# A minibinder against an actinomycete SMI1/KNR4 family protein

The target was an SMI1/KNR4 family protein from Actinomycetes, possibly a single domain of it: MTAAELLAASGRFSIAPGLSDSELGGIEREFGFTFAPDHREFLAAGVPTGVGWPDWRSPDRSALREALTAPVDGVLFDVAENDFWYEGWGPAFGDRLAAARAGLLIAPRMIPLYAHRYLPAAIPGHPVLSIYQTDVIVYGADLPDWLNREFAIGEPATHQARPTATFWSALTR

The starting binder had 64 residues: MTKEELFKKYKGKLPEDITDEILNSSYLLEEYFDEQMKKRKDKKSKQEFFKAVVAFRRALYALR

In silico complex, binder last:
């Protein structure tokens, strides 16, 4: 069963009508990213609402902007405050924060799924990541597996998680 | 082991005023840690808190 079907059948959350193609396209244009196909399918089937769920239809976009920028802001916080440096950025000369920002612009955008769980933009079938500053945990091999780990809905995946999002996957343990 | 029992191992490293409601919600727990990080003023305090949060996040993940 799809993650959306599992979530709806669970009765755990209120589910608003799914996002239309027009709504999904509008979000993608507004924020400058492309939903991963499985993330898109999940939101098209129904929009979970409540604490922790992004409100893609909210007229006030500020919470969405915060959620979309939080992964990058968390990494930059650790560059500034926790001596973090990613080896793929090479040696830092001069302004370390500027170099880190440039490197983060190349990495896939992390799109909020629930709370601090993310899927990378565009990449089909990517594992769900839990991101807190530079601590990154694979929180599900796919969306159904994530529901199992997060909410005890459905069953665990039978396949191995294969994170591939550049930069972010290098931070997983 | 319960989340409450695990949390007791971090006494003195993590704030002790956390409620059962916060501890038992991934969203509320992570929001609570963000708030607590913001209260720290000096770099050493921020670094120590981050290490404790990471250790706890990883231990909590392993319980499932």
């Amino acid at each position: 069963m799809t993650a959306a079907e599992l979530l709806a059948a669970s009765g755990r959350f209120s589910i608003a009508p799914g996002l239309s193609d027009s709504e999904l396209g509008g979000i993608e244009r507004e924020f400058g990213f492309t939903f991963a196909p499985d993330h898109r399918e999940f939101l098209a089937a129904g929009v979970p609402t409540g604490v922790g769920w992004p409100d893609w239809r909210s007229p006030d976009r500020s919470a969405l902007r915060e959620a979309l920028t939080a992964p990058v802001d968390g990494v930059l916080f650790d560059v500034a405050e926790n001596d973090f440096w990613y080896e793929g950025w090479g040696p830092a000369f001069g302004d370390r924060l500027a170099a880190a920002r440039a490197g983060l612009l190349i990495a896939p955008r992390m799109i909020p799924l629930y709370a601090h769980r993310y899927l990378p933009a565009a990449i089909p079938g990517h594992p769900v990541l839990s991101i807190y500053q530079t601590d990154v945990i694979v929180y599900g091999a796919d969306l159904p597996d994530w529901l199992n780990r997060e909410f005890a809905i459905g069953e665990p995946a039978t396949h191995q998680a294969r994170p591939t999002a550049t930069f972010w996957s290098a931070l997983t343990r | 082991m319960t989340k409450e029992e695990l949390f007791k191992k971090y006494k003195g490293k993590l704030p002790e005023d956390i409620t059962d409601e916060i501890l038992n919600s991934s969203y509320l727990l992570e929001e609570y840690f963000d708030e607590q990080m913001k209260k720290r003023k000096d770099k050493k305090s921020k670094q120590e808190f981050f290490k404790a949060v990471v250790a706890f996040r990883r231990a909590l993940y392993a319980l499932r």

The binder met the target through its third and fourth helices. Helix 3 ran from target V51 and G52, past H116 and R117, to Y132 and F77. Helix 4 stretched from an acidic patch (target D78, E81 and D83) to the strand running from D135 to Y139, with R149 and R173 nearby. All structures and changes in binding described here were computed, and none was observed experimentally. Each design was made from the incumbent, the best design up to that point, and compared with it. Replacements always refer to binder residues.

## Helix 4 and the two ends of the site

K46Y/F50N/Y61E was a far poorer predicted binder than the start. Binder K46 had formed a salt bridge with target E81, F50 had rested against D78, N82, Y132 and Q133, and Y61 had covered I137 and Y139. The variant docked differently, with Y46 at target H116 and Y132, N50 only grazing the surface, and E61 paired with target R12. Losing a charge pair and two aromatic contacts together probably undermined the original placement.

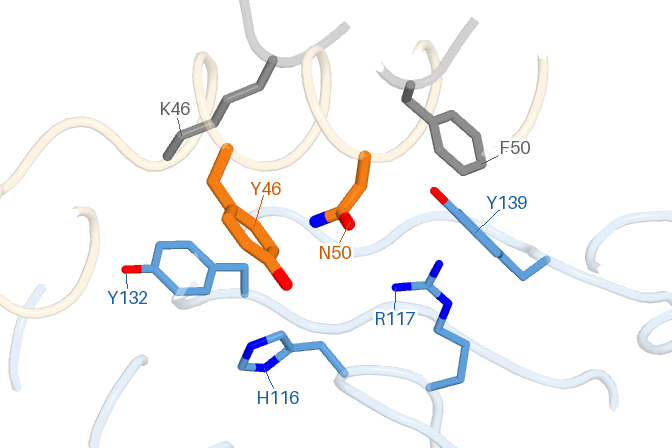
F50N and K46Y near target H116, R117, Y132 and Y139, with the old binder laid onto the new pose, old side chains gray, new ones orange and target residues blue. The close-ups each come from a single predicted structure, whose polar contacts are dashed; the text follows the consensus of the predictions, so the two can differ.

With Y27F/R58H, predicted affinity rose, and this design became the incumbent. Binder F27 touched target V51, G52 and A115 just as the tyrosine had, suggesting that this small nonpolar patch had no need for a hydroxyl. Binder R58 had formed a salt bridge with target D135 but also lay close to the positive R173. H58 hydrogen-bonded to both and kept the contact with I137. Relief of charge repulsion was a plausible benefit, though neither replacement was tested alone.

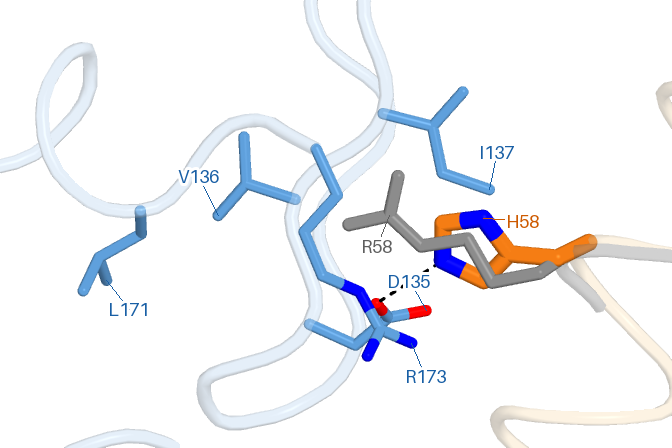
R58H among target D135, V136, I137, L171 and R173.

## Around target H116 and F77

E31A/M37L ranked far worse. Binder E31 had hydrogen-bonded to target H116, whereas alanine made no lasting contact. L37 lay against target F77, as methionine had. Elsewhere, binder F33 left target Y132 and Q47 lost its bond to D83. The missing H116 bond may have mattered, but the disturbance extended well beyond it.

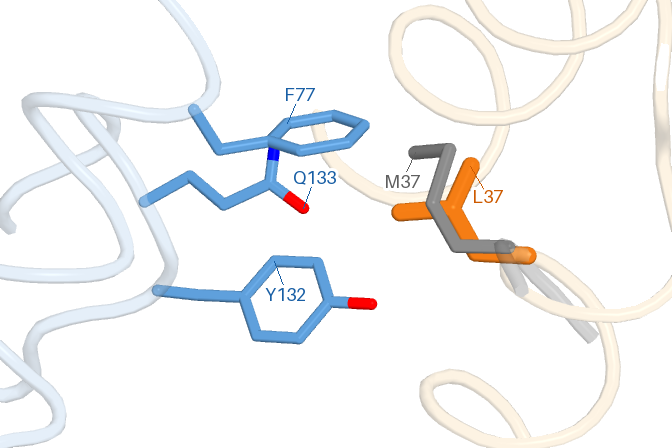
M37L beside target F77, Y132 and Q133.

Predicted affinity fell sharply with E30A/K43R/F50V, and the binder could not be placed reliably. Binder E30 had engaged target H116 and R117, K43 had paired with D83, and F50 had covered N82, Y132 and Q133. Arginine preserved the charge at 43, so the shorter side chains at 30 and 50 were the likelier, though unproven, causes.

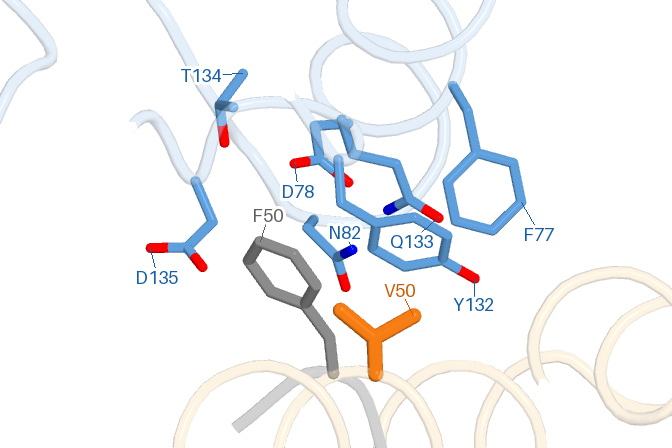
F50V with target F77, D78, N82 and Y132 through D135.

## The strands around target D135

E30R/R57K was expected to be a much weaker binder and yielded no trustworthy complex. Binder R57 had formed a salt bridge with target D135, hydrogen-bonded to S130 and to the backbone of both residues, and lain against Y132 and I137. Lysine retains the charge but lacks arginine's flat, branched array of hydrogen-bond donors. Meanwhile, R30 put a positive charge where glutamate had paired with target R117. Either change could have been enough.

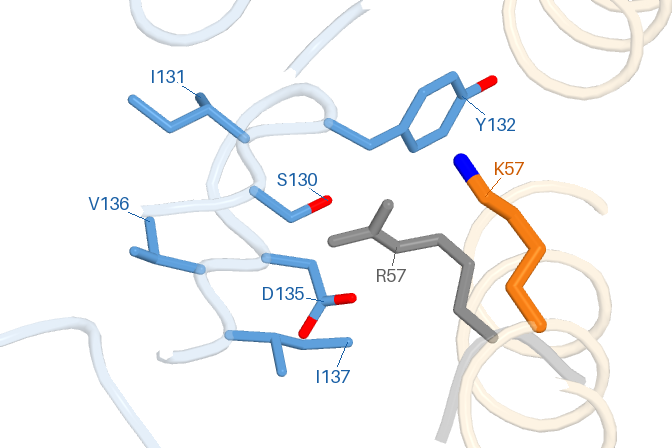
R57K near target S130, Y132, D135 and I137, with the variant laid onto the earlier design's pose.

V54N/R57T/H58Y was predicted to be severely damaging, again leaving the docking uncertain. All three original binder residues had contacted target D135. Threonine was presumably too short to rebuild the R57 network, asparagine made a nonpolar contact polar, and tyrosine needed more room than histidine between D135 and R173.

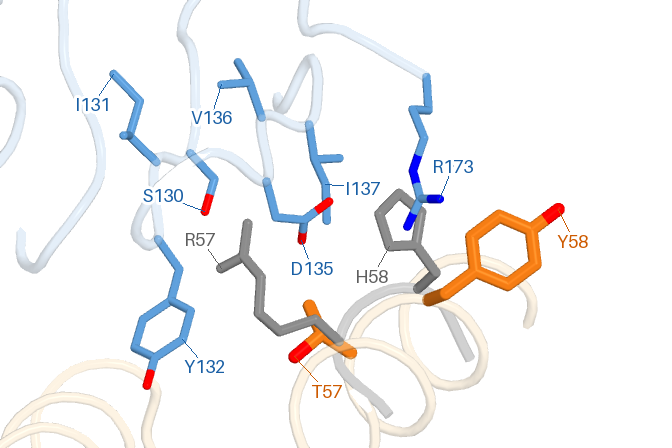
R57T and H58Y near target S130, Y132, D135, I137 and R173, with the variant laid onto the earlier design's pose.

## Nonpolar contacts on both helices

F27Y/M37Y/V54I ranked far below the incumbent. Each new side chain kept its predecessor's partners: Y27 at target V51, G52 and A115, Y37 at F77, and I54 at D135. Y37 even added a hydrogen bond to target N82. However, binder F33 lost target Y132, and K43 and K46 no longer lay against E81. Extra bulk may have displaced these neighbours, but the contacts did not readily explain so large a drop.

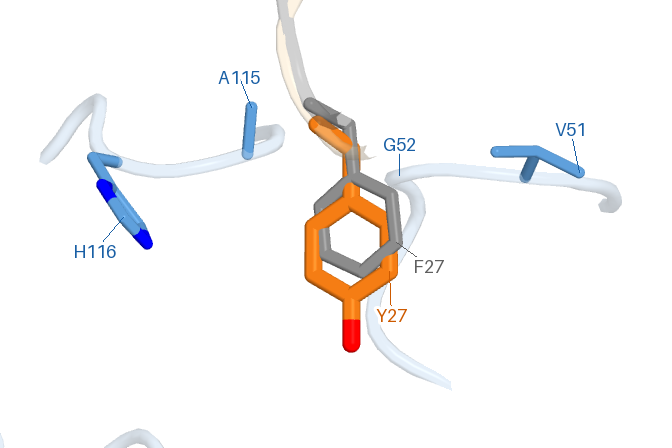
F27Y against target V51, G52, A115 and H116.

F50I/H58R was a poorer predicted binder. I50 touched target F77 and Q133 but gave up the phenylalanine's contacts with N82 and Y132. R58 recovered the salt bridge to target D135, along with the close approach to the like-charged R173. On helix 3, binder E30 and E31 lost their hydrogen bonds to the target H116 side chain, although D34 gained one.

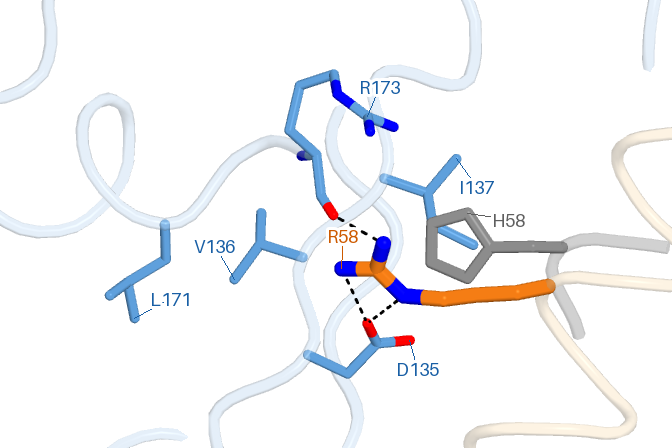
H58R beside target D135, V136, I137, L171 and R173.

## The acidic patch and the strand edge

For E31R/K43W/K46P, predicted affinity dropped steeply. Binder K43 and K46 had formed salt bridges with target D83 and E81. W43 found no stable partner, P46 merely brushed N82, and R31 scarcely reached H116, to which glutamate had been hydrogen-bonded. Binder S26 also lost its bonds to target R117 and E150. Besides removing charges that complemented the patch, this design introduced a proline that may have distorted helix 4.

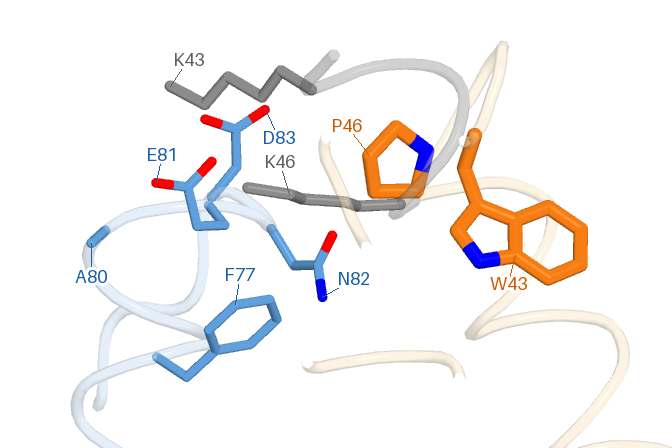
K46P and K43W facing target F77, A80, E81, N82 and D83.

Q47S/H58Y/Y61D also ranked far worse. Binder S47 bonded to target N82 in place of glutamine's bonds to D83 and the E81 backbone. Y58 touched R173 without histidine's hydrogen bonds. D61 gained a salt bridge to target R149 but surrendered the tyrosine's cover of I137 and Y139 and its bond to the V138 backbone. The new charge pair apparently could not offset these losses.

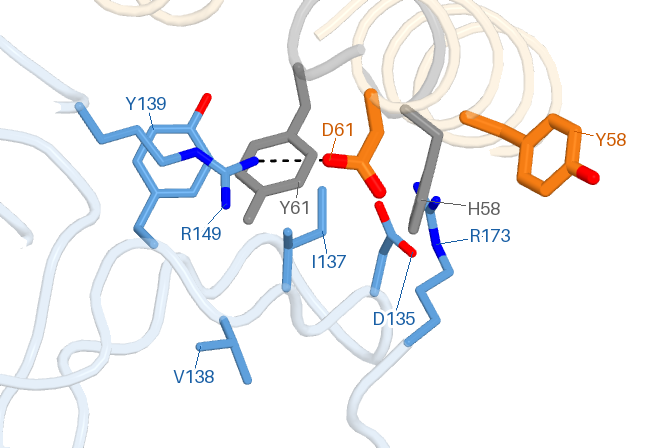
Y61D and H58Y with target D135, I137, V138, Y139, R149 and R173.

## Around target Y132 and Q133

E30Q/M37S/F50K was a better predicted binder and took over as the incumbent, carrying F27 and H58 with it. Binder Q30 gave up the salt bridge to target R117, but lay against H116 and Y132 and hydrogen-bonded to the I131 backbone. S37 kept the F77 contact and added a bond to Q133. K50 exchanged the aromatic contact with target Y132 and Q133 for a salt bridge to D78 and a hydrogen bond to T134.

These polar partners seemed to suit side chains able to bond with them, even though binder S26 lost its bond to target E150 and Q47 its bond to the E81 backbone. The gain belonged to the three replacements as a set.

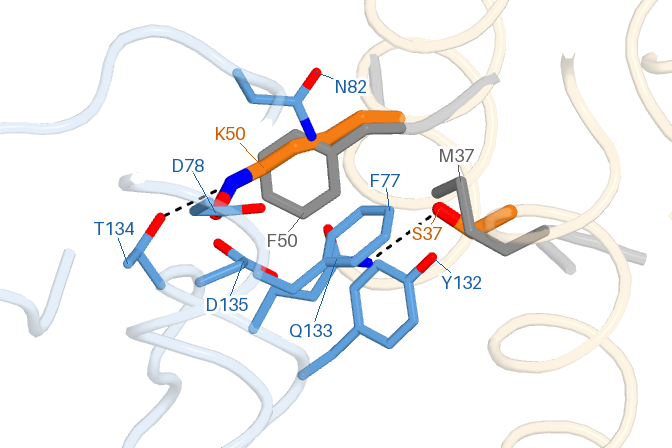
F50K and M37S among target F77, D78, N82 and Y132 through D135.

Q30M/H58F was predicted to be highly damaging, and no dependable binding arrangement emerged. Both replacements kept roughly the original size while removing hydrogen-bonding groups. Methionine could not reproduce glutamine's bond to the target I131 backbone, nor could phenylalanine bridge D135 and R173. Shape alone appeared insufficient at one or both positions.

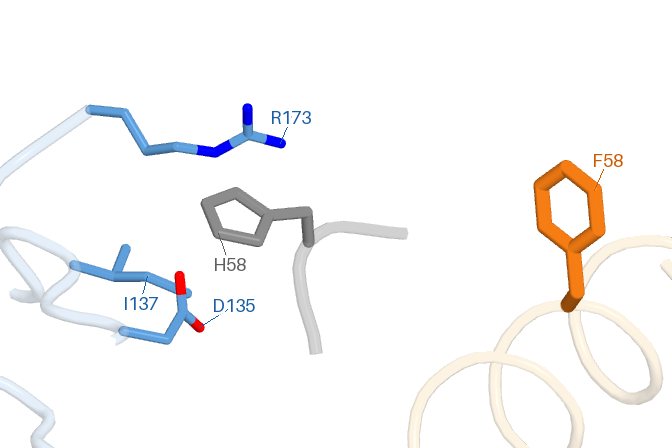
H58F near target D135, I137 and R173, with the variant laid onto the earlier design's pose.

With F33D/H58R, predicted affinity fell a long way and the binder shifted on the target. Binder D33 hydrogen-bonded to target Q133 but abandoned the ring contact with Y132. R58 again paired with D135 while sitting close to R173. Binder S26 lost target R117, and F27 slipped off V51 and G52, suggesting that F33 had helped seat helix 3.

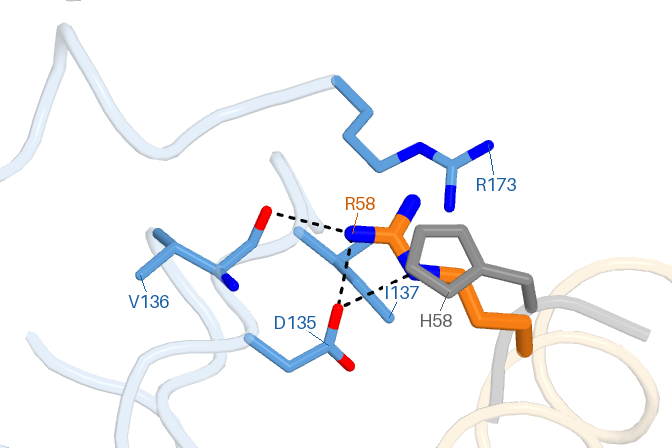
H58R next to target D135, V136, I137 and R173.

## Polar contacts across the site

Q30N/K43H/H58Y was expected to bind much more weakly, and its position on the target was unresolved. Asparagine kept the amide of binder Q30 but may have been too short to reach the target I131 backbone. Histidine, usually neutral, was an unlikely substitute for K43 in the salt bridge to D83. Tyrosine once more displaced the histidine that had linked target D135 and R173.

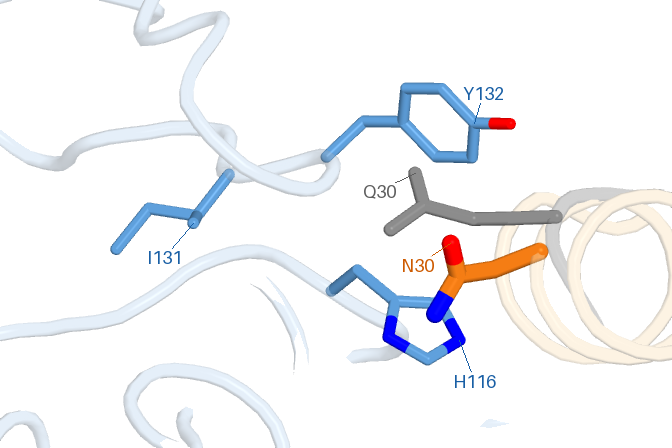
Q30N near target H116, I131 and Y132, with the variant laid onto the earlier design's pose.

F33M/K50H/R57I ranked far worse, with no credible docking. It removed the binder's ring facing target Y132, the lysine paired with D78, and the arginine bonded to S130 and D135. Isoleucine could offer none of the polar bonds of R57. Every design that altered R57 lost a reliable placement, although each carried other replacements too.

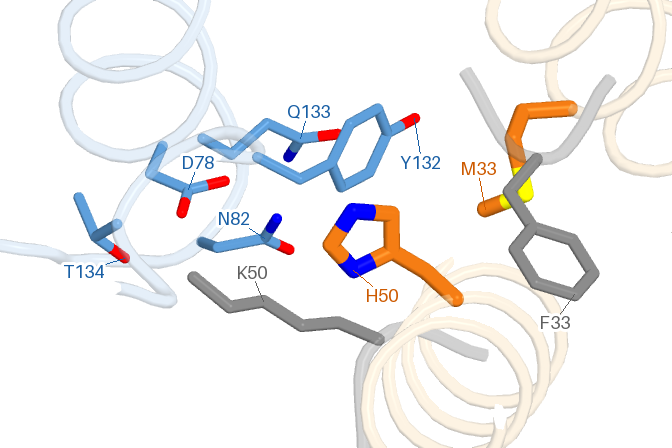
K50H and F33M with target D78, N82, Y132, Q133 and T134.

S37L/K50F was a poorer predicted binder than the incumbent. Binder L37 still touched target F77 but could not bond to Q133. F50 returned to Y132 and Q133 and still touched D78, without the salt bridge or the T134 bond. Because Q30 was retained, this result supported a contribution from S37, K50 or both, probably through their polar contacts.

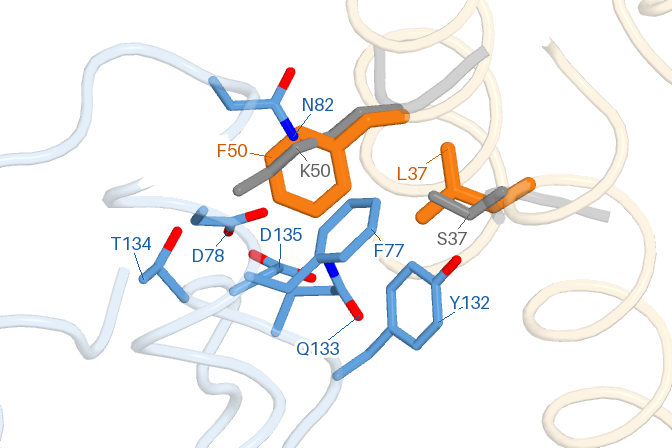
K50F and S37L among target F77, D78, N82 and Y132 through D135.

Q30D/S37L/H58R was expected to be a far weaker binder. Binder D30 bonded to target H116 and paired with R117, much as the original glutamate had, but lost Y132 and the I131 backbone. L37 again lacked the Q133 bond, and R58 brought positive charge back beside R173. The design made new salt bridges to R117 and D135, yet these did not appear to compensate.

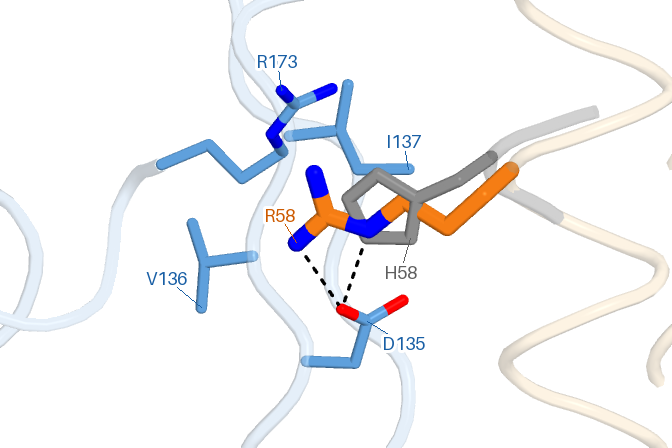
H58R with target D135, V136, I137 and R173.

## What the target favors

The best design carried Y27F/E30Q/M37S/F50K/R58H. It was a far better predicted binder than the start, with a confidently modelled interface.

Its sequence was: MTKEELFKKYKGKLPEDITDEILNSSFLLQEYFDEQSKKRKDKKSKQEFKKAVVAFRHALYALR

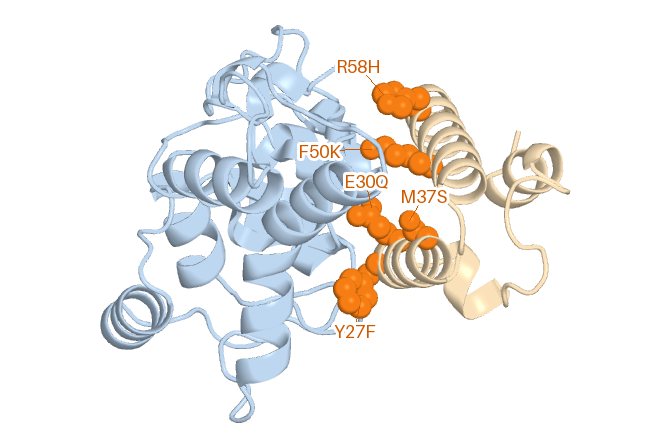
The final complex, with the target pale blue, the binder pale orange and side chains that differ from the start shown as orange spheres.

Every design changed several residues, so preferences at single positions remained inferences. On helix 4, the predictions favored arginine at binder 57, bonded to target S130 and D135, and histidine at 58, linking D135 and R173. They also favored lysines at 43, 46 and 50, facing target D83, E81 and D78, with Q47 bonded to D83 and Y61 lying over I137 and Y139.

On helix 3, they favored phenylalanine at 27 against target V51, G52 and A115, and another at 33 against Y132. Polar side chains of suitable reach completed this face: Q30 for the target I131 backbone, E31 for H116 and S37 for Q133.

The predictions argued against replacing binder R57, even with lysine, against arginine or larger rings at 58, and against stripping positive charge opposite the acidic patch. They also disfavored designs that traded the rings at 33 or 61 for acids. Across this site, hydrogen bonds with the right reach appeared more useful than extra nonpolar bulk, and a new salt bridge was no guarantee of higher predicted affinity.